# Side-chain substitutions in an antibody Fv against 2-phospho-L-lactate guanylyltransferase

Target, 2-phospho-L-lactate guanylyltransferase (residues unprefixed): MQATAYTYDPATRSGSVLLDDGTPLPFDAEAFDAGGLRLLRPGQRVRIETETETGTENGAETGTGAEGGRRRVTLVTLQTF

Starting Fv (heavy chain H: and light chain L:, each numbered sequentially): VH: QVQLKESGPGLVAPSQSLSITCTVSGFSDDDYFDHWVRQPPGKGLEWLGMMFDDGTTFYNSALKSRLSISKDNSKSQVFLKMNSLQTDDTAMYYCASSGPEGLLTLLYWGQGTSVTVSS VL: DIVMTQSPSSLAMSVGQKVTMNCKSSQSLLLSNDKKNFLAWYQQKPGQSPKLLIYFASTRESGVPDRFIGSGSGTDFTLTISSVEAEDLADYFCQQIFQGPLTFGGGTKVEIK

In silico complex, binder last:
Amino acid sequence: MQATAYTYDPATRSGSVLLDDGTPLPFDAEAFDAGGLRLLRPGQRVRIETETETGTENGAETGTGAEGGRRRVTLVTLQTF
Amino acid sequence: QVQLKESGPGLVAPSQSLSITCTVSGFSDDDYFDHWVRQPPGKGLEWLGMMFDDGTTFYNSALKSRLSISKDNSKSQVFLKMNSLQTDDTAMYYCASSGPEGLLTLLYWGQGTSVTVSS
Amino acid sequence: DIVMTQSPSSLAMSVGQKVTMNCKSSQSLLLSNDKKNFLAWYQQKPGQSPKLLIYFASTRESGVPDRFIGSGSGTDFTLTISSVEAEDLADYFCQQIFQGPLTFGGGTKVEIK
Repeated sequence: MQATAYTYDPATRSGSVLLDDGTPLPFDAEAFDAGGLRLLRPGQRVRIETETETGTENGAETGTGAEGGRRRVTLVTLQTF
Repeated sequence: QVQLKESGPGLVAPSQSLSITCTVSGFSDDDYFDHWVRQPPGKGLEWLGMMFDDGTTFYNSALKSRLSISKDNSKSQVFLKMNSLQTDDTAMYYCASSGPEGLLTLLYWGQGTSVTVSS
Repeated sequence: DIVMTQSPSSLAMSVGQKVTMNCKSSQSLLLSNDKKNFLAWYQQKPGQSPKLLIYFASTRESGVPDRFIGSGSGTDFTLTISSVEAEDLADYFCQQIFQGPLTFGGGTKVEIK
């Protein structure tokens, strides 16, 4: 899926992206390094891969509330056109 | 010197469309994100939407069906369109740019253009 | 949408007094990976466009006087003017920059007696 680079720290090789709806997602060094980029500039369009956390939080919600709308970025790389 | 300047119609009749142009000068296009903000007289600020360099847009969810942001990089211009104006759309309309470093803070602001929706 | 609530709506202070205003968000503005609070403060003097004062809750923008102090984390944030000056007559707005839509608080009007 596509996203836009929001923050990037070259010392940690981690940061965040914004989805097209404005939702922020953090990424760690593993996700960044998997993409083969040397650096990331704010505003840069990227392709990301995500996975939904399988450990949906229970006990707080009516069956769907904490089902984990939380997504984890697993890859940050160049856009494929 | 970064500068933004809005140009709009001033007075608009209800049910008509609003078009405002923001002219941007004084810096490279590759590190800024364009935003639109409005402020009704005597009231607070309302974020309307933004555009990234590649044309990707995010809009205020309550206004999304009536808003369109576009740009012409060759002229350094950003455009706001809003359809189906009502009297409560009367406001000062600002264009603004967020700075580099991935921040969405509104670092540079235009002077604003006043839009009155009245019959 | 993240709701931003500012208090008080207005206040009046004499020159040299400490001004404190609050901003509360309906959810945390702390992004786990960055350990930063995605909150900004703006000043709007009468008849002028807003001006960025503070970003990441506590970092002053270049050229902003040291008397402007941002603090807080998570959902509760404070802007303090340590010794208010006549030129600080303005409306002050917080804005969350955590997620779209990038909502503003309702503002705090600061008047100088």

All structures and binding effects described here are computed predictions, and none has been measured.

(1) With H:D30E, predicted binding holds steady. The aspartate in CDR-H1 forms a salt bridge with target R41, whereas the longer glutamate finds no stable partner, and H:F58 also loses contact with L19. The salt bridge therefore seems to contribute little. The starting design remains the reference against which variants are compared.

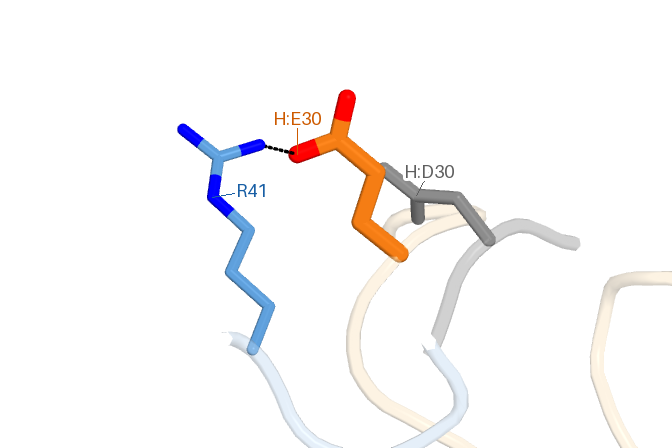
H:D30E near target R41, with the old side chain in gray, the new one in orange and the target in blue. Only one of the repeated predictions is pictured each time, with dashes for its possible hydrogen bonds; some don't hold up in repeat predictions, and the text doesn't count them.

(2) H:D54T is predicted to improve binding. The CDR-H2 aspartate both packs against R45 and pairs with its charge; threonine keeps only the packing. An exposed ion pair may barely repay the cost of stripping water from its charges, which could favor a small neutral residue here. This variant becomes the reference.

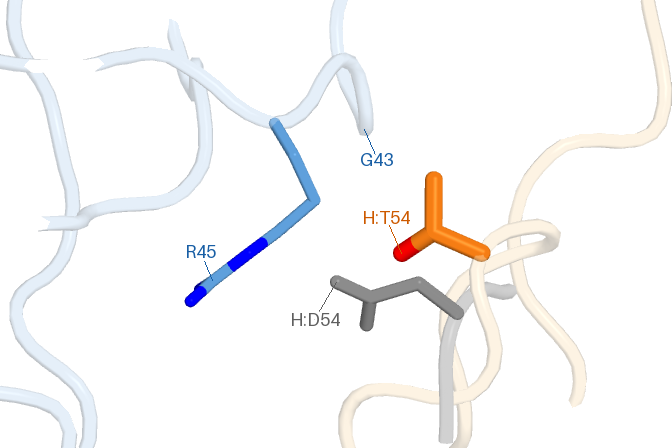
H:D54T with target G43 and R45.

(3) In terms of predicted binding, H:D29P/H:F52L/L:I97V/L:G100Y is strongly detrimental. In the reference, H:D29 has no lasting contact, H:F52 lies against T4, L18 and G43, and the backbones of L:I97 and L:G100 hydrogen-bond to Y6 and G22, respectively. The variant cannot be placed reliably on the target, so its contacts are unknown and no single substitution can be blamed.

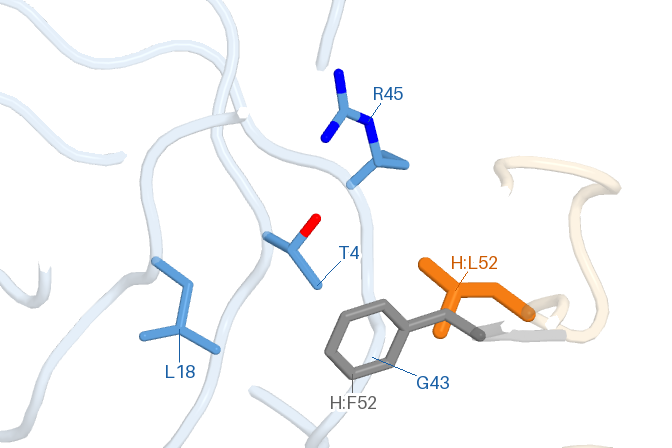
H:F52L with target T4, L18, G43 and R45.

(4) H:Y32T/H:D53E/H:F58N/L:L31F is expected to give a much poorer binder than the reference. Again, no dependable binding orientation emerges. Of the original residues, H:Y32 makes no persistent contact, H:D53 grazes G43 and L:L31 grazes S16, while H:F58 covers L18, D20 and G22. Exchanging that broad ring for a small polar amide is a plausible cause, though it is not tested alone.

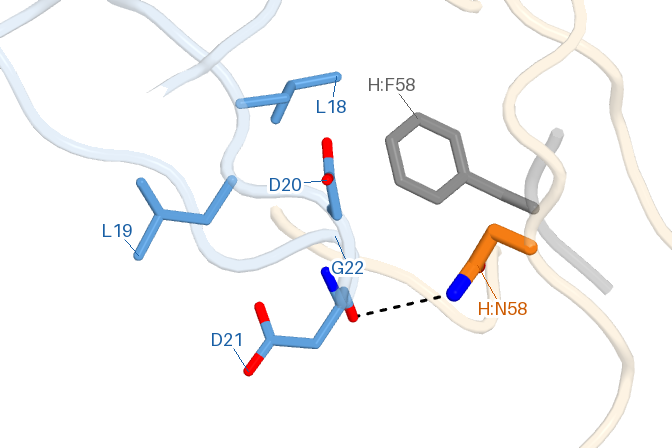
H:F58N with target L18, L19, D20, D21 and G22.

(5) The H:Y32I/L:L31M variant is predicted to bind more strongly than the reference. In CDR-L1, leucine only brushes S16, but methionine packs against both S16 and P24; its flexible, unbranched chain may follow this surface more closely. Neither residue at H:32 engages the target, although H:F52 gains contact with P42, so an indirect contribution remains possible. Both substitutions enter the reference.

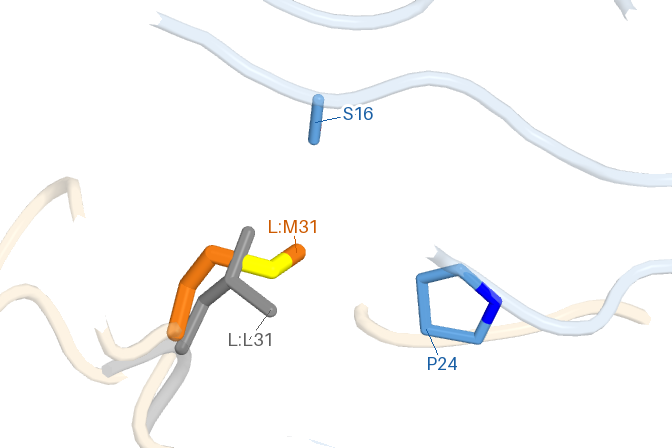
L:L31M with target S16 and P24.

(6) For the H:F33W/H:T56R/H:E101D/H:L104W variant, predicted affinity falls sharply. Tryptophan at H:33 still meets P42, tryptophan at H:104 adds L18 to the Y6 contact, and H:101 stays out of contact. H:T56 only skims T4, G43 and R45, whereas arginine packs on T4 and forms a salt bridge with D20, but also brings its positive charge close to R45. Repulsion or crowding by the larger side chains may outweigh the new contacts; their shares cannot be separated.

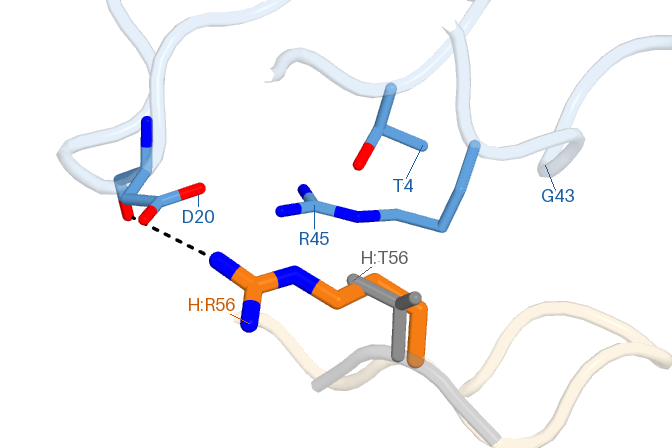
H:T56R with target T4, D20, G43 and R45.

(7) With H:T54D, modelled binding weakens. In the current reference, threonine packs against G43 and hydrogen-bonds to its backbone. Aspartate trades these contacts for packing and a salt bridge with R45. H:F33 gains G43, but H:F52 loses P42 and H:F58 loses L18. This reversal agrees with variant 2 and suggests that a close neutral fit is worth more here than the ion pair. Threonine stays.

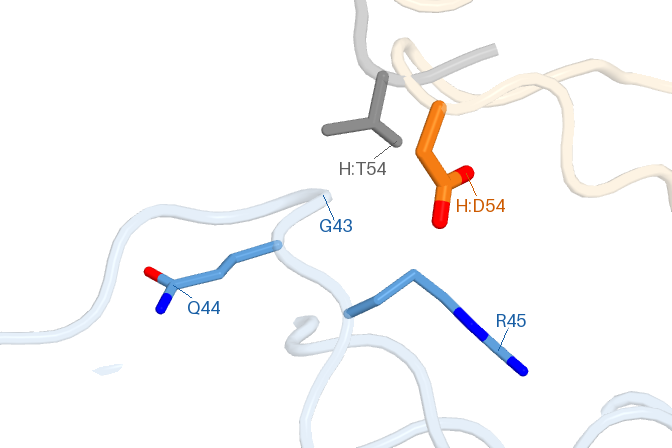
H:T54D with target G43, Q44 and R45.

(8) H:F33L/H:F52L is predicted to impair binding severely. The two phenylalanines cover adjoining parts of the target, H:F33 at P42 and H:F52 at T4, P42 and G43. With leucine at both positions, the complex has no trustworthy arrangement. Removing both flat rings may leave too little surface against this patch, but the result does not show that either is indispensable by itself.

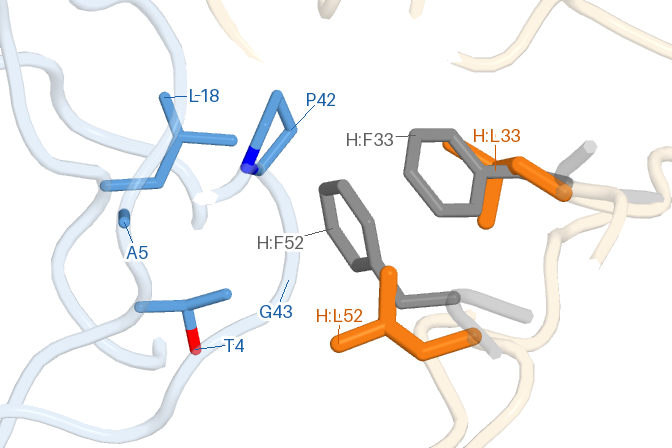
H:F52L and H:F33L, with the variant laid onto the earlier design's pose, beside target T4, A5, L18, P42 and G43.

(9) As far as predicted binding goes, H:D30I/L:N33P is neutral. H:30 is now out of contact with either side chain. In CDR-L1, asparagine hydrogen-bonds to the backbone of F27, while proline instead rests against G15 and P26. The packing may compensate for the lost bond. The reference is unchanged.

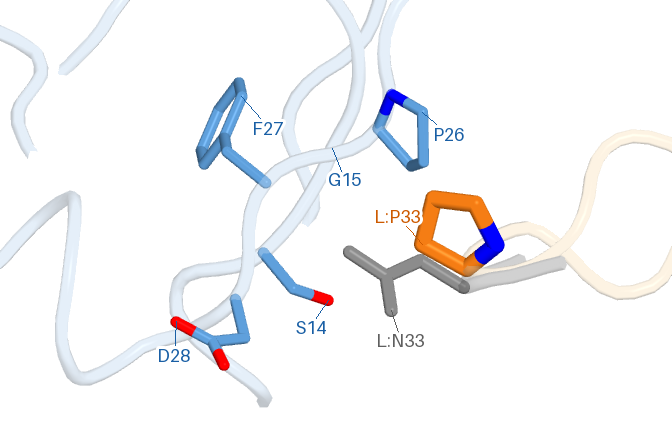
L:N33P with target S14, G15, P26, F27 and D28.

(10) H:D30W is modelled as a binder on par with the reference. Like the aspartate, the tryptophan makes no sustained contact, and a new contact between H:F58 and T4 brings no evident benefit. H:30 has now accepted acidic, aliphatic and aromatic replacements, as expected of a position on the fringe of the interface. The substitution is not kept.

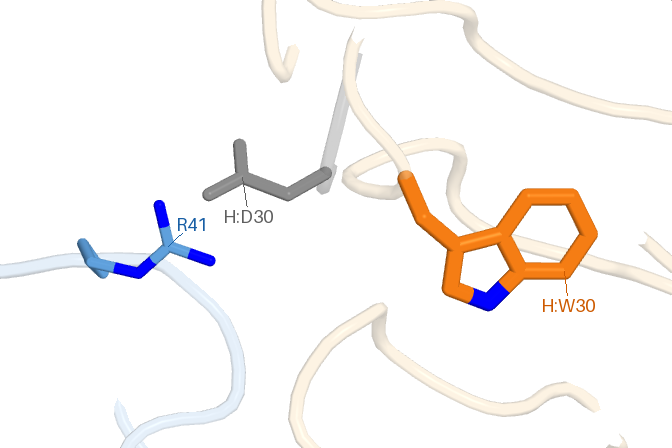
H:D30W near target R41.

(11) The L:G100L variant is predicted to be a stronger binder than the reference. Glycine in CDR-L3 offers only a backbone hydrogen bond to the backbone of G22. Leucine preserves it and adds a side chain that packs against L18. Burying this hydrophobic surface plausibly outweighs the accompanying loss of contact between L:M31 and S16. The variant becomes the reference.

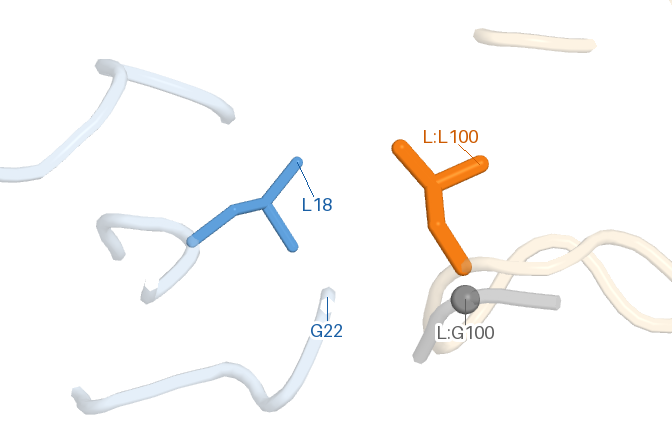
L:G100L with target L18 and G22.

(12) For the H:F52L/H:D53E/H:G102E/L:D34P variant, computed affinity stays level. Leucine at H:52 keeps T4 but exchanges L18, P42 and G43 for R45. H:53 loses a light touch on P42, H:102 gains one, and proline at L:34 replaces a hydrogen bond to T7 with packing.

The binder also shifts. H:T54 and L:N33 lose their hydrogen bonds to G43 and G15, and H:F58 leaves G22, while H:F33 reaches G43, L:N33 bonds to S14 and L:L100 packs on G22. Gains and losses apparently balance, so H:F52L can be accommodated in this setting, where H:F33 is intact. None of these substitutions is retained.

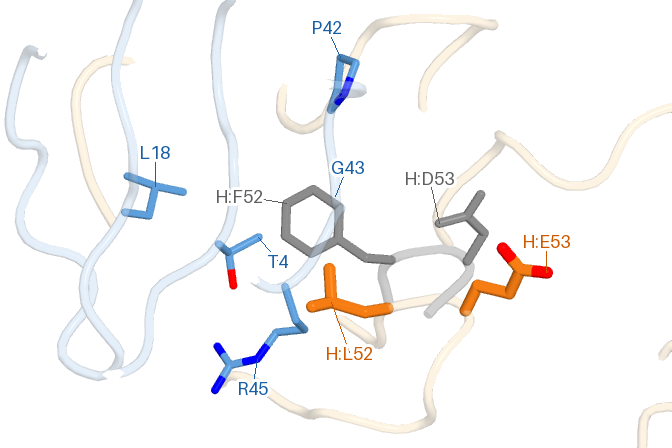
H:F52L and H:D53E with target T4, L18, P42, G43 and R45.

(13) With H:G102T, predicted binding is essentially unchanged. Neither glycine nor threonine at this CDR-H3 position makes a steady contact. Adding a side chain here seems to bury no further target surface, and glycine stays.

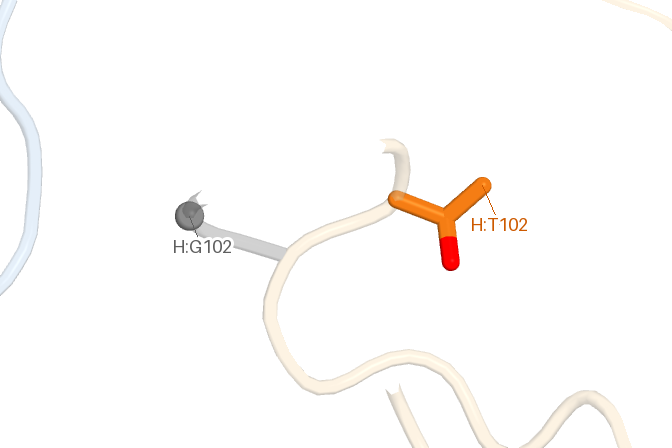
H:G102T, with the old binder laid onto the new pose and no target residue close enough to be drawn.

(14) H:D31F is expected to make no difference to binding. The CDR-H1 aspartate forms a salt bridge with R41, and phenylalanine packs against the same residue. Arginine can partner either a carboxylate or an aromatic ring, and the two appear interchangeable here. The reference keeps aspartate.

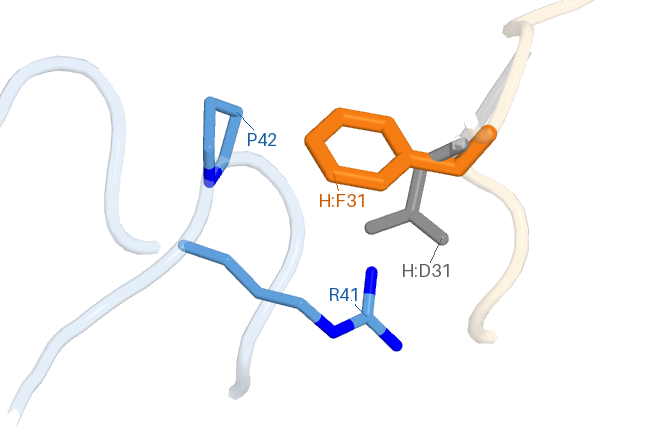
H:D31F with target R41 and P42.

(15) For predicted binding, H:F58V is detrimental. Phenylalanine lies against D20 and G22, but the shorter valine scarcely reaches D20 and D21. The binder shifts, gaining light-chain contacts with S16, G22 and P26 while losing the H:F33 contact with P42 and the hold of H:F52 and H:T54 on G43. The ring may thus help seat the whole heavy chain, a reading consistent with variant 4. Phenylalanine stays.

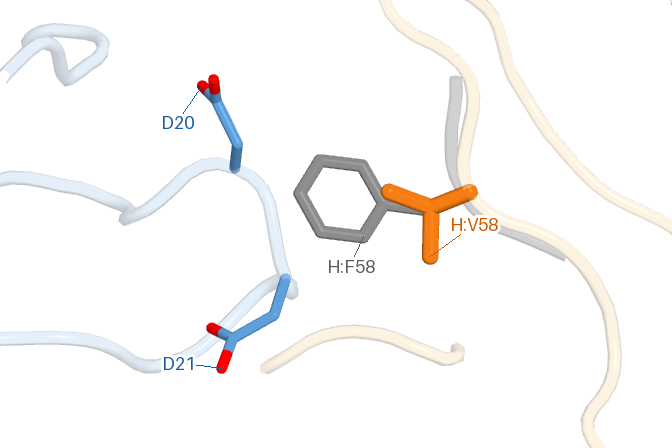
H:F58V, with the old binder laid onto the new pose, beside target D20 and D21.

(16) H:L104Y is predicted to bind about as well as the reference. Both residues pack against Y6 from CDR-H3, and tyrosine adds a hydrogen bond to its backbone. L:L100 also gains Y6, but L:M31 loses Y6 and P24, and H:F52 loses L18. The new bond seems to be offset by disturbed packing nearby, and leucine is retained.

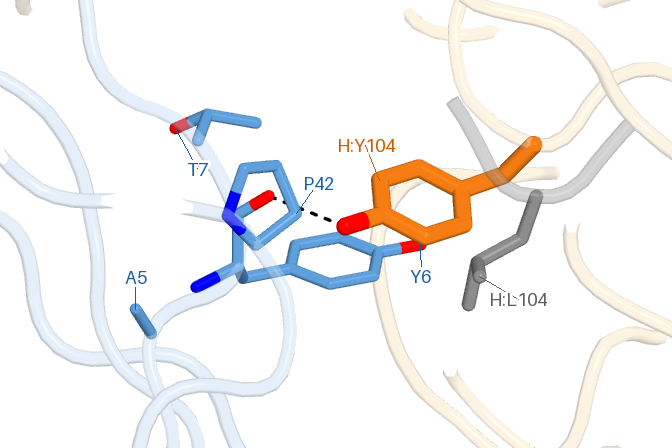
H:L104Y with target A5, Y6, T7 and P42.

(17) The H:F33H/L:L30F/L:N33S/L:I97Y variant is expected to bind more strongly than the reference. Histidine keeps a flat ring against P42, L:30 remains out of contact, and L:97 retains its backbone hydrogen bond to Y6. At L:33, serine gives up the asparagine's bond to the F27 backbone, keeps the bond to G15 and packs against G15 and P26. Elsewhere, H:T56 gains a hydrogen bond to the G43 backbone and L:M31 regains S16. A closer overall fit may explain the gain, which cannot be assigned to one substitution. All four are carried forward.

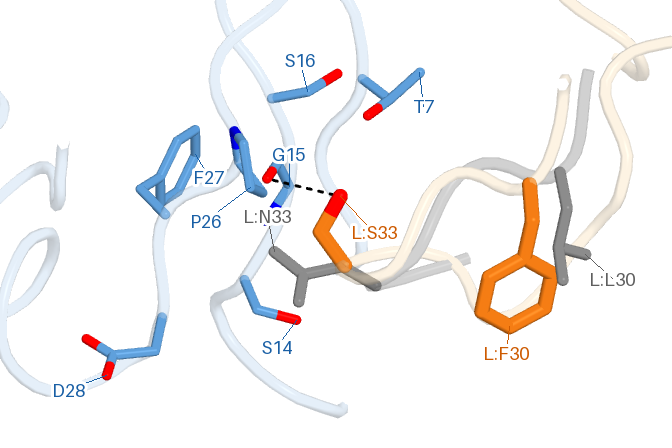
L:N33S and L:L30F with target T7, S14, G15, S16, P26, F27 and D28.

(18) For the H:T56V variant, predicted affinity matches that of the reference. Valine has nearly the shape of threonine but lacks its hydroxyl, and the hydrogen bond to the G43 backbone gives way to packing against R45. The exchange appears to be even, and threonine stays.

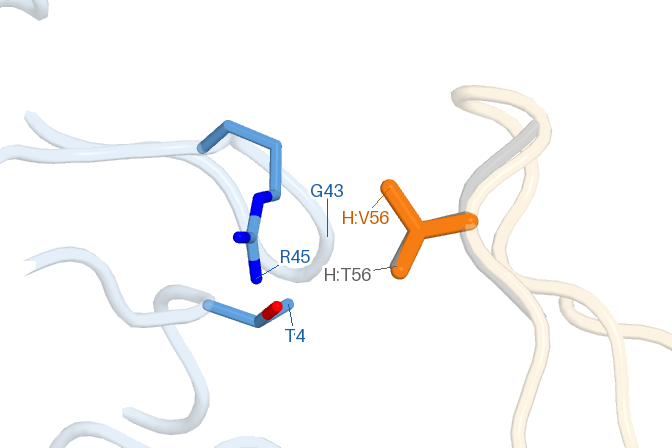
H:T56V with target T4, G43 and R45.

The best design overall is variant 17, which carries H:Y32I/H:F33H/H:D54T/L:L30F/L:L31M/L:N33S/L:I97Y/L:G100L. It has a confidently modelled interface and is predicted to bind far better than the starting Fv.

Final sequence: VH: QVQLKESGPGLVAPSQSLSITCTVSGFSDDDIHDHWVRQPPGKGLEWLGMMFDTGTTFYNSALKSRLSISKDNSKSQVFLKMNSLQTDDTAMYYCASSGPEGLLTLLYWGQGTSVTVSS VL: DIVMTQSPSSLAMSVGQKVTMNCKSSQSLFMSSDKKNFLAWYQQKPGQSPKLLIYFASTRESGVPDRFIGSGSGTDFTLTISSVEAEDLADYFCQQYFQLPLTFGGGTKVEIK

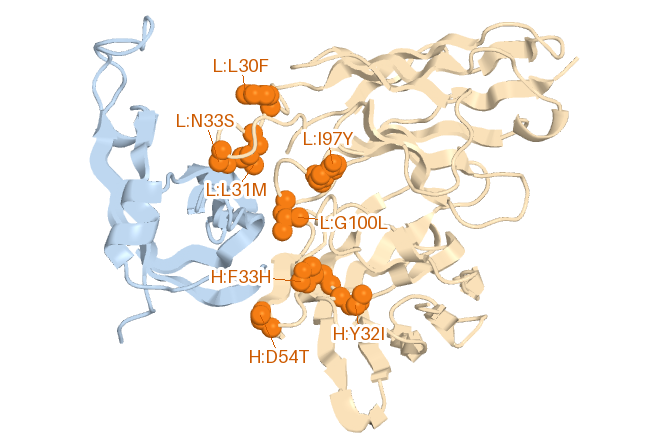
The final complex, with the target in pale blue, the binder in pale orange and side chains that differ from the start as orange spheres.

Against this target, the predictions favor close packing and hydrogen bonds to the backbone over added charge. The clearest preferences, each supported by a single substitution, are threonine at H:54 beside G43, leucine at L:100 against L18, and phenylalanine at H:58, which finally spans T4, L18, D20 and G22. Combined substitutions also support a flexible hydrophobic residue at L:31 against Y6, S16 and P24, and a compact one at L:33 beside G15 and P26.

The rest of the modelled interface rests on rings at H:33 and H:52 around P42, on H:L104 and L:F38 against Y6, on L:D34 at T7, and on L:F98 and L:Q99 at P24. Backbone hydrogen bonds tie L:97 to Y6 and L:100 to G22. H:30, H:31 and H:102 accept varied chemistry without predicted gain, as does H:56 for valine.

The predictions disfavor aspartate at H:54, a small side chain at H:58 and the simultaneous loss of both rings at H:33 and H:52. With less certainty, they also argue against placing a positive charge near R45 while crowding the interface with tryptophans.